Interviewer: The target is a ribosomal protein eL8/eL30/eS12/Gadd45 domain-containing protein from a Candidatus Woesearchaeota archaeon, possibly just one domain of it.

Its sequence is: MKELKSLIEKGQVTVGTDLTLKNLRLGKIEKVLITKNCPADVREEILRFSDEVKIEQIDKTNIELGTICKKPYAISIIGYLKEK

The starting antibody Fv is: VH: EVQLQESGPSLVKPSQTLSLTCSVTGDSISEDRWSWIRKFPGNKLEYMGYIRGIGRRRYHPSLKSRISITRDTSKNQYYLQLNSVTTEDTATYYCASDLESVWGAGTTVTVSS VL: DIVLTQSPATLSVTPGDSVSLSCRASQSVENLLHWYQQKSHESPRLLIKYASTLESGIPSRFSGSGSGTDFTLSINSVETEDFGMYFCQQVHNKVRTFGGGTKLEIK

Backbone model:
């Protein structure tokens, strides 16, 4: 959790909406983090999986999450891949 | 644009297996969630379960020992099988798309000797 | 299982009246609650998703509110085509459940 950068480097998370949704449809995600300002349409897409994965809203904006992930853009969604 | 159509017998004897087919047009069942729901006499609805495009299945716990939901993606059909039926399984059976936004017309199945 | 209790069981109104239908959950379902309409001899029709989001193609006289355990479907100025059954459904956990329904009928 505190070392999200490390998980990104190890390829253990998906960063961003498109990649996270792709892996959700493949059944590879165990948990999703969404930002408090996640766009409503994106939130609805993620909520379609609420019966299969844990969905947690964090007290961060997508700009703040982008900064945490060291990306030059806003990030609304992080997916945690299932253990291998 | 998406349409669902149930088919199967309207009368089944107690202890037999109820088998229904849902034919889907206008979308592929290889993605999303595809559900079976039934409505009892007296307007009580029960969510029976679903199959996802990836093959994952979820069933109502009260039905888990006797329900099976399967699919054939090449025919764009998914199926309900309910074993060991009793008169309490008499209902109108619906198939429905993801979010239950599009429903089939329903098929009434009576379980009677 | 999460039990959804709808009230009233029957609501008799004149076209033009505004009404509210209640759905109460036995435990919190957050905003993961949908509303359906079912007219005689028709399949259920999704009206409201996620407590308050109007489904595409549904008239704006329908609205939803609430979160947690208490939810309301409102119809502003009921029209003759609105009579029928109304069901709430929770989608919070794997065992999805429906309320018992409210019948909206002409007075």
């Amino acid at each position: 959790m505190k070392e999200l950068k490390s998980l990104i480097e190890k390829g253990q998370v998906t960063v961003g909406t498109d990649l996270t949704l792709k892996n959700l449809r493949l059944g590879k995600i165990e948990k999703v983090l969404i930002t408090k300002n996640c766009p409503a349409d994106v939130r609805e897409e993620i909520l379609r999986f609420s019966d299969e994965v844990k969905i947690e809203q964090i007290d961060k904006t997508n700009i703040e999450l982008g900064t945490i992930c060291k990306k030059p853009y806003a990030i609304s969604i992080i997916g945690y891949l299932k253990e291998k | 644009e998406v349409q669902l159509q149930e088919s199967g017998p309207s009368l089944v004897k107690p202890s037999q297996t109820l088998s229904l087919t849902c034919s889907v047009t206008g979308d592929s069942i290889s993605e999303d969630r595809w559900s079976w729901i039934r409505k009892f006499p007296g307007n009580k609805l029960e969510y029976m379960g679903y199959i996802r495009g990836i093959g994952r299945r979820r069933y109502h716990p009260s039905l888990k020992s006797r329900i099976s939901i399967t699919r054939d993606t090449s025919k764009n059909q998914y199926y309900l099988q309910l074993n060991s039926v009793t008169t309490e399984d008499t209902a109108t059976y619906y198939c429905a798309s993801d979010l239950e936004s599009v429903w089939g017309a329903g098929t009434t199945v009576t379980v009677s000797s | 299982d999460i039990v959804l209790t709808q009230s009233p069981a029957t609501l008799s109104v004149t076209p033009g009246d505004s009404v509210s239908l209640s759905c109460r959950a036995s435990q919190s379902v957050e905003n993961l609650l949908h509303w359906y309409q079912q007219k005689s001899h028709e399949s259920p029709r999704l009206l409201i998703k996620y407590a308050s989001t109007l489904e595409s193609g549904i008239p704006s006289r329908f609205s939803g509110s609430g979160s947690g355990t208490d939810f309301t479907l409102s119809i502003n100025s009921v029209e003759t085509e609105d009579f029928g059954m109304y069901f709430c459904q929770q989608v919070h956990n794997k065992v999805r459940t429906f309320g018992g329904g409210t019948k909206l009928e002409i007075k």

Where is the site?

Designer: It spans the target's helical residues L24 to L26, E44 and L47 to F49, loop residues G27 and S50 to E52, and strand residue I55. Numbering is sequential along each chain, including the antibody's. All structures and binding changes here are computed predictions, not laboratory measurements.

Interviewer: The first round is heavy-chain R58T. What happens?

Designer: This CDR-H2 arginine only grazes target D51 and E52. Predicted binding is about the same, so the starting design stays. Threonine makes no lasting contact, while light-chain K94 settles against target E52. The arginine's charge seems dispensable here.

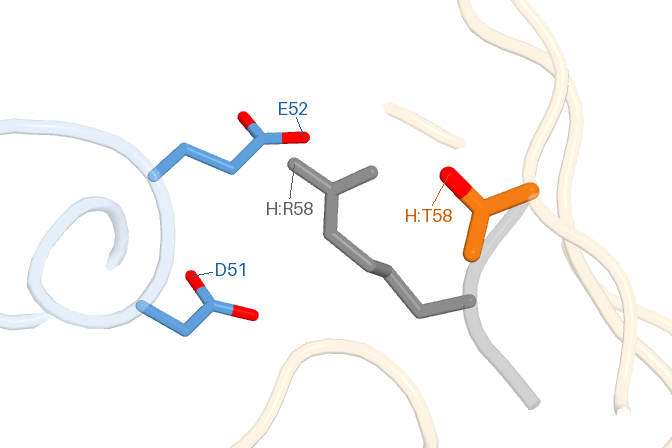
Heavy-chain R58T, with the old side chain gray, the new one orange, and target D51 and E52 blue. Only one of the repeated predictions is pictured each time, with dashes for its possible hydrogen bonds; the text follows the consensus of the predictions, so the two can differ.

Interviewer: What about heavy-chain R52I with light-chain L32D?

Designer: Heavy-chain R52 lies against target F49 and forms a salt bridge with E52, while light-chain L32, in CDR-L1, rests on target L47. The variant is predicted to bind more weakly. It has no reliable placement on the target, so its new contacts are unknown. Losing a charge pair or putting an acid beside a leucine could each be costly.

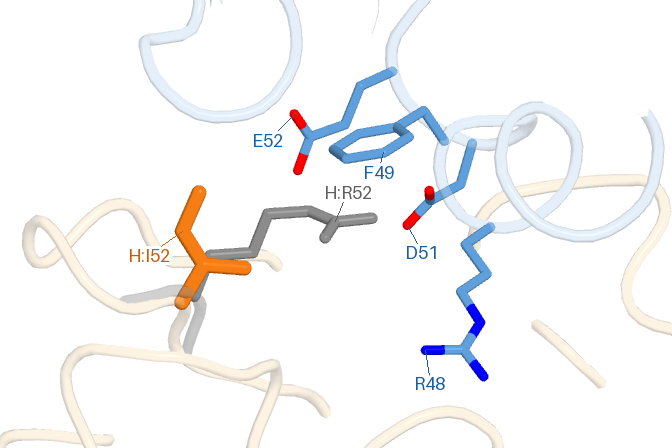
Heavy-chain R52I, overlaid on the earlier pose, with target R48, F49, D51 and E52.

Interviewer: And heavy-chain R33D, D98W and L99E, with light-chain V91H?

Designer: Heavy-chain R33, in CDR-H1, pairs with target D51 and hydrogen-bonds to the R48 backbone. In CDR-H3, D98 pairs with target R48 and L99 leans on it. Light-chain V91 brushes target S50. Together, the replacements are expected to hurt. The pose is uncertain, but they remove two salt bridges and may set an acid against target D51. No single one can be blamed.

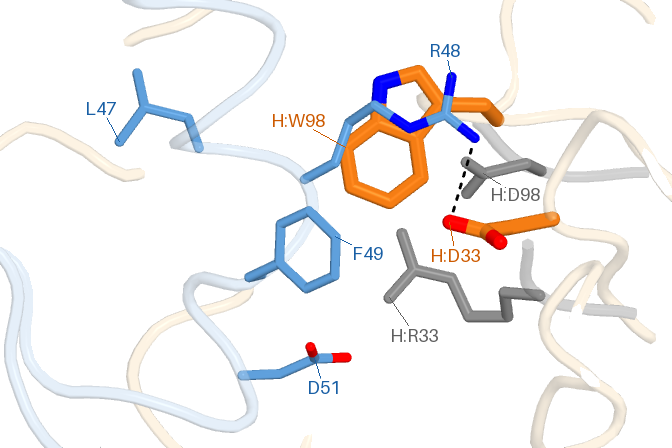
Heavy-chain R33D and D98W with target L47, R48, F49 and D51.

Interviewer: How does light-chain L32R fare alone?

Designer: It replaces the leucine touching target L47, and is expected to give a weaker binder. No dependable pose emerges. A long, charged side chain may be a poor substitute in that nonpolar contact.

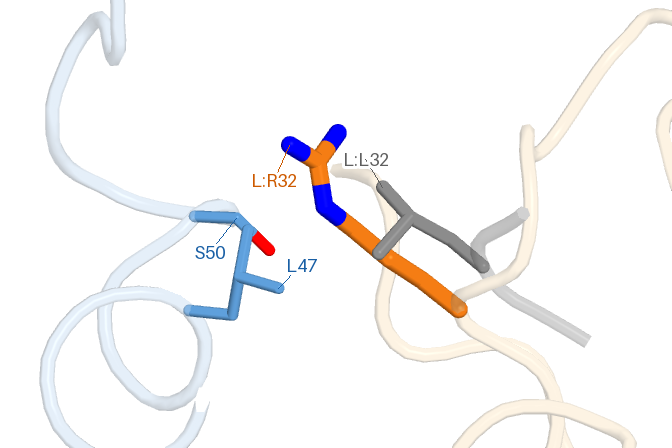
Light-chain L32R beside target L47 and S50.

Interviewer: And light-chain L32V?

Designer: This keeps a nonpolar side chain where leucine meets target L47. It is predicted to bind more weakly, with its placement unresolved. Being hydrophobic is apparently not enough, and the shorter, beta-branched valine may lack the reach.

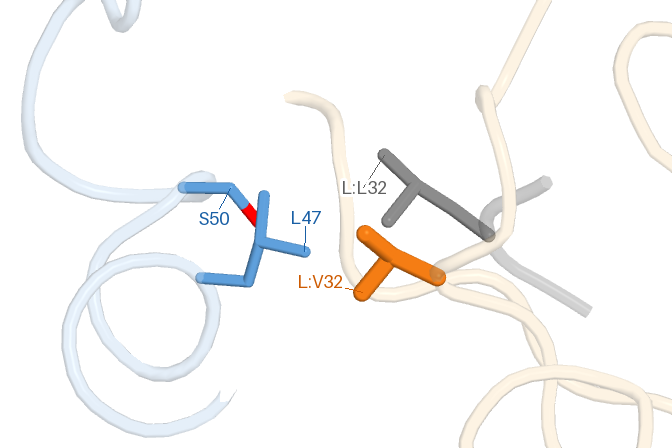
Light-chain L32V beside target L47 and S50.

Interviewer: What does light-chain K49Y do?

Designer: This framework lysine forms a salt bridge with target E44. The replacement is expected to hurt. The new contacts are unclear, but tyrosine cannot supply a positive charge, which suggests that this pairing matters even though it lies outside the CDRs.

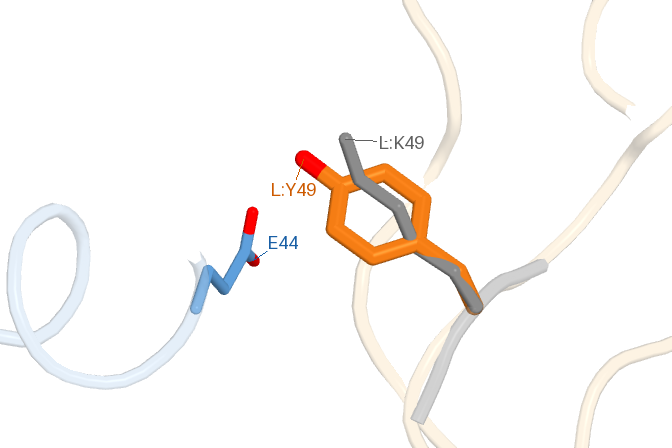
Light-chain K49Y, overlaid on the earlier pose, with target E44.

Interviewer: What about light-chain L32W?

Designer: The leucine on target L47 becomes the largest aromatic residue. This is expected to be a weaker binder, again without a trustworthy pose. Tryptophan may be too bulky; together with valine, it suggests a position sensitive to size and shape.

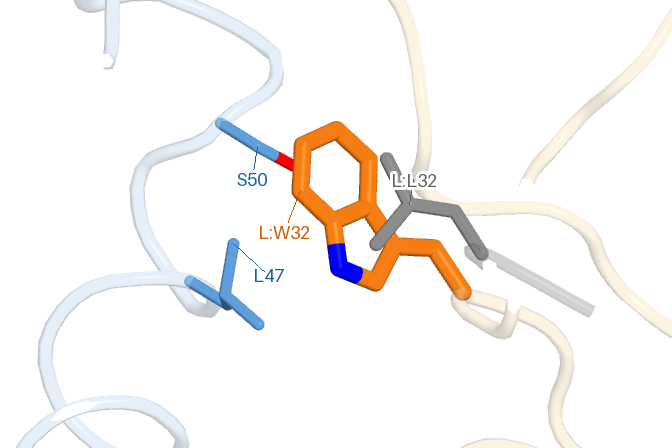
Light-chain L32W beside target L47 and S50.

Interviewer: And heavy-chain R56V?

Designer: This CDR-H2 arginine pairs with target E52 but also sits near the like charge of target K82. The variant is predicted to bind more weakly and cannot be placed with confidence. In this background, losing the salt bridge may outweigh any relief from repulsion.

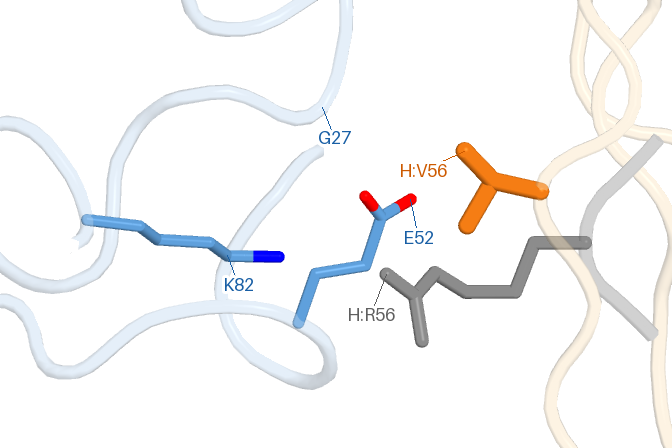
Heavy-chain R56V with target G27, E52 and K82.

Interviewer: The next round combines heavy-chain Y50F and I54M with light-chain K49F and Y50Q. What follows?

Designer: Heavy-chain Y50 hydrogen-bonds to target E52, and I54 touches target L26. Light-chain K49 pairs with target E44, and its CDR-L2 neighbor Y50 covers target E44 and L47. The combination is expected to hurt, so the starting design remains the best design so far. The geometry is unresolved, though losing the hydroxyl, the charge or the tyrosine's packing could all contribute.

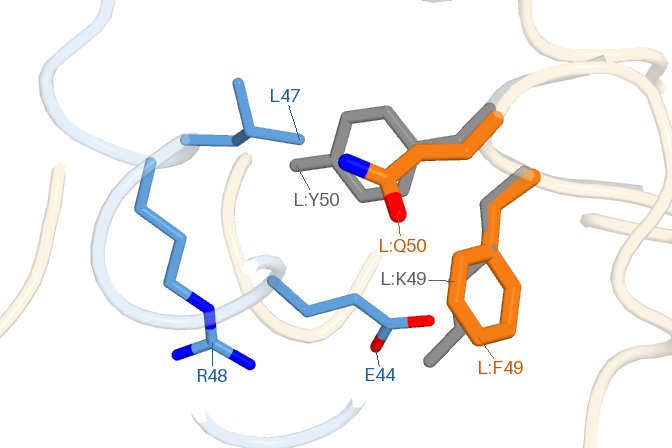
Light-chain Y50Q and K49F, overlaid on the earlier pose, with target E44, L47 and R48.

Interviewer: How about light-chain K94F?

Designer: This CDR-L3 lysine hardly reaches target D51. The variant is predicted to bind more tightly, and K94F is carried forward. Phenylalanine lies against D51. Meanwhile, heavy-chain R33 loses its hydrogen bond to the target R48 backbone, and heavy-chain R56 is no longer near target K82. A ring may offer better packing than a flexible lysine that forms no salt bridge with the nearby acid.

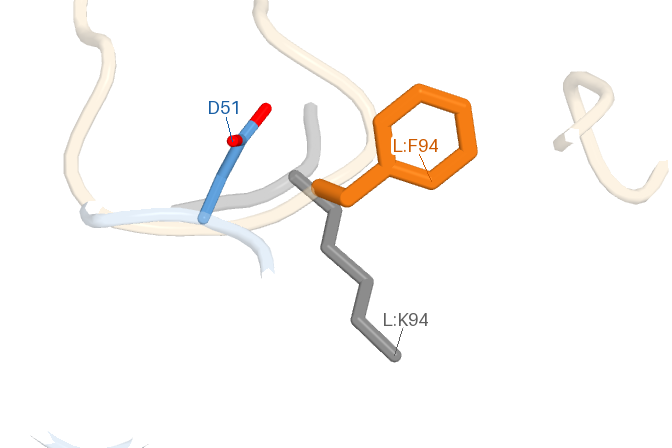
Light-chain K94F beside target D51.

Interviewer: On that design, what do heavy-chain L99T and light-chain Y50S do?

Designer: The leucine rests on target R48, and the tyrosine on target L47. The result is expected to be a far weaker binder, with no reliable pose. Both replacements are smaller and polar, so they probably strip packing from this helix, though their shares cannot be separated.

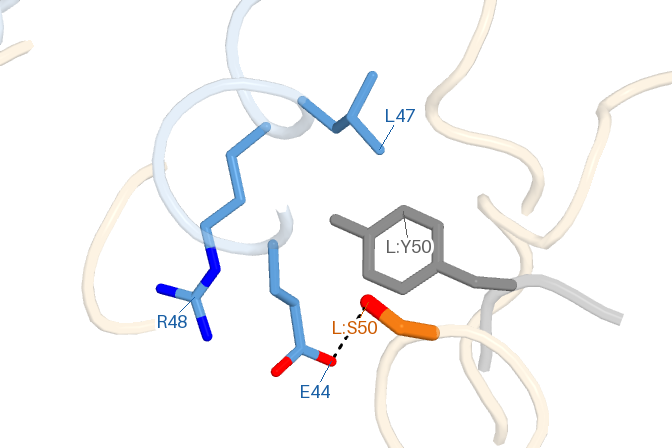
Light-chain Y50S with target E44, L47 and R48.

Interviewer: And heavy-chain G53E with light-chain L32H?

Designer: The CDR-H2 glycine has no consistent contact, and the leucine now sits against target S50. The pair is expected to help, and both join K94F in the best design so far. Glutamate lies against target R25, while histidine keeps the S50 contact. Heavy-chain R56 gains hydrogen bonds to the backbone of target L24 and R25, plus contact with L26. The benefit may come from CDR-H2 engaging that helix more closely, but neither replacement is tested alone.

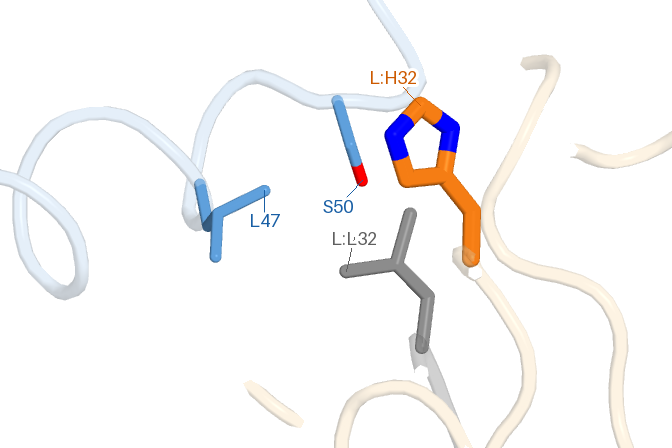
Light-chain L32H beside target L47 and S50.

Interviewer: What about heavy-chain R33K with light-chain H92R?

Designer: In the current design, heavy-chain R33 again holds both target D51 and the R48 backbone. Light-chain H92 skims target S50 and D51. The variant is predicted to bind far more weakly. Lysine keeps the salt bridge but loses the hydrogen bond, and the new arginine remains peripheral. Target D51 also loses a backbone hydrogen bond with light-chain V91 and packing from light-chain R96. The branched tip of heavy-chain R33 may organize this network in a way lysine cannot, although H92R could share the blame.

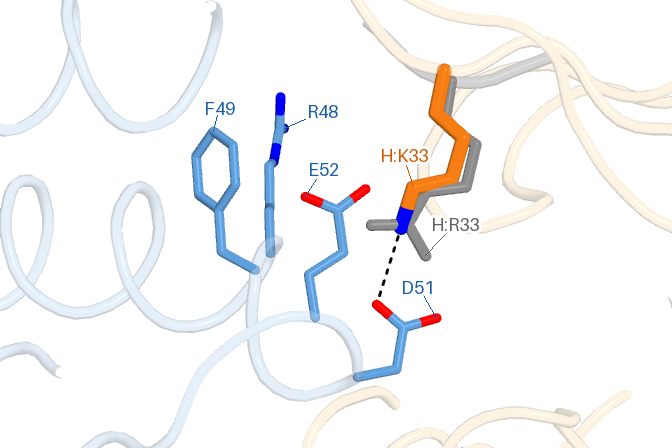
Heavy-chain R33K with target R48, F49, D51 and E52.

Interviewer: How do heavy-chain R56I and E100D fare with light-chain H92N and F94K?

Designer: Heavy-chain R56 bonds to the backbone of target L24 and R25, touches L26 and G27, and pairs with E52. Heavy-chain E100 has no stable contact. Light-chain H92 skims target S50 and D51, and light-chain F94 shares a backbone hydrogen bond with D51. This is expected to be a much weaker binder.

The new residues make glancing contacts at most. Heavy-chain R52 takes over the bonds to target L24 and R25, and heavy-chain Y50 gains one to target D51. However, light-chain H32 loses its packing on target S50, and light-chain Y50 and V91 lose hydrogen bonds to the backbone of target L47 and D51, respectively. The light chain seems to loosen, perhaps partly because K94F is undone.

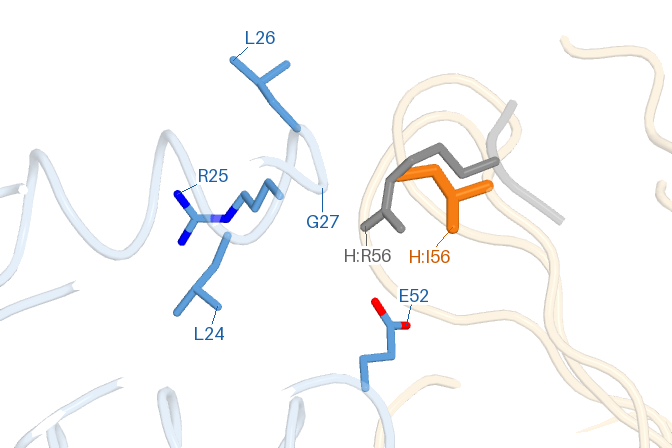
Heavy-chain R56I with target L24, R25, L26, G27 and E52.

Interviewer: What does heavy-chain I54T do?

Designer: The isoleucine makes a nonpolar contact with target L26. Its replacement is expected to hurt. Threonine touches target R25 and hydrogen-bonds to its backbone, but heavy-chain R56 loses its bond to target L24 and its packing on L26. The new hydrogen bond apparently does not repay the lost coverage of L26.

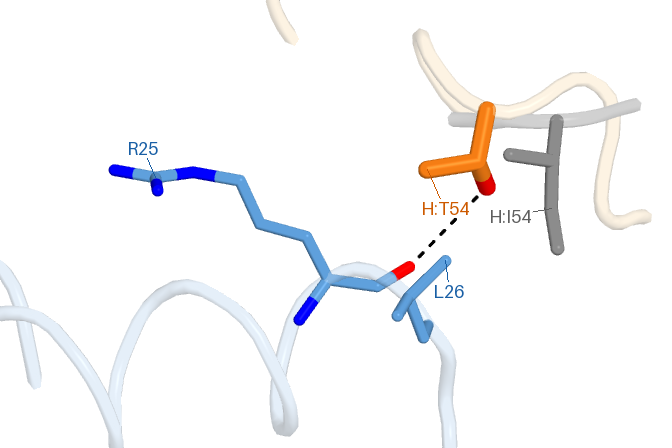
Heavy-chain I54T beside target R25 and L26.

Interviewer: And heavy-chain I54Y, R56I, L99Y and E100S?

Designer: Beforehand, I54 touches target L26, R56 engages target L24 through G27 and E52, L99 leans on target R48, and E100 has no persistent contact. The variant is predicted to bind more tightly, and all four are kept.

Heavy-chain Y54 covers both target R25 and L26, and Y99 lies on target R48. Heavy-chain I56 makes only faint contact and S100 nothing steady, while heavy-chain R52 picks up the bonds to the target L24 and R25 backbone. Tyrosine rings suit the flat ends and aliphatic stems of arginines, which may explain the gain, though no replacement is isolated. R56I appears in both a losing and a winning combination, so the need for that arginine seems to depend on its surroundings.

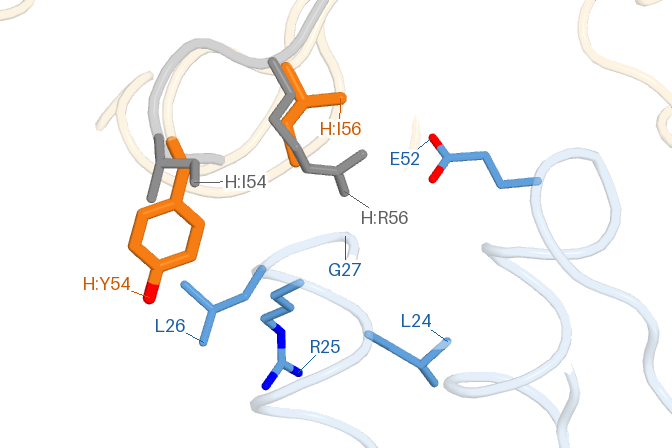
Heavy-chain R56I and I54Y with target L24, R25, L26, G27 and E52.

Interviewer: Which design is best overall?

Designer: That one. It carries heavy-chain G53E, I54Y, R56I, L99Y and E100S, with light-chain L32H and K94F. It is predicted to bind far more tightly than the start, with a confidently modelled interface.

Its sequence is: VH: EVQLQESGPSLVKPSQTLSLTCSVTGDSISEDRWSWIRKFPGNKLEYMGYIREYGIRRYHPSLKSRISITRDTSKNQYYLQLNSVTTEDTATYYCASDYSSVWGAGTTVTVSS VL: DIVLTQSPATLSVTPGDSVSLSCRASQSVENHLHWYQQKSHESPRLLIKYASTLESGIPSRFSGSGSGTDFTLSINSVETEDFGMYFCQQVHNFVRTFGGGTKLEIK

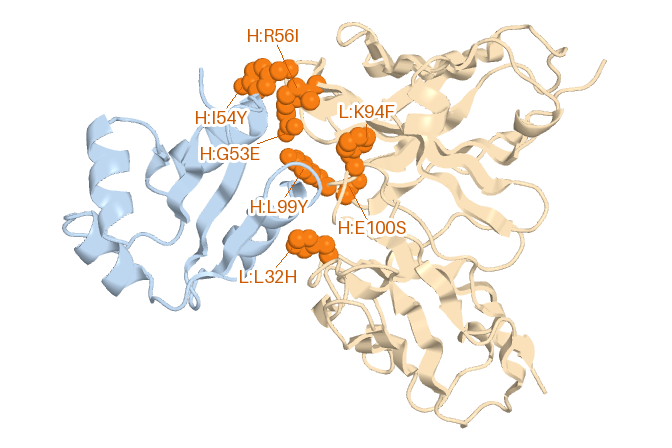
The whole final complex, with the target pale blue, the binder pale orange, and side chains that differ from the start as orange spheres.

Interviewer: What does this target want from a binder?

Designer: The predictions favor positive partners for its acids: heavy-chain R33 for target D51 and E52, heavy-chain R52 for E52, light-chain R96 for D51, and light-chain K49 for E44. Those heavy-chain arginines also bond to the target's backbone. Further hydrogen bonds run from heavy-chain Y50 to target E52, and from the light-chain V91 backbone to target S50 and D51.

Around that polar center, they favor broad rings: heavy-chain Y54 over target R25 and L26, heavy-chain Y99 on target R48, and light-chain Y50 on target L47. Phenylalanine is preferred to lysine at light-chain 94, although it is not among the main final contacts. Heavy-chain E53 and light-chain H32 are supported as a pair.

They argue against removing those positive charges, putting small polar residues at the packing positions, or using arginine, valine or tryptophan at light-chain 32. Even a conservative replacement deserves caution where one side chain supplies both a salt bridge and a bond to the target's backbone.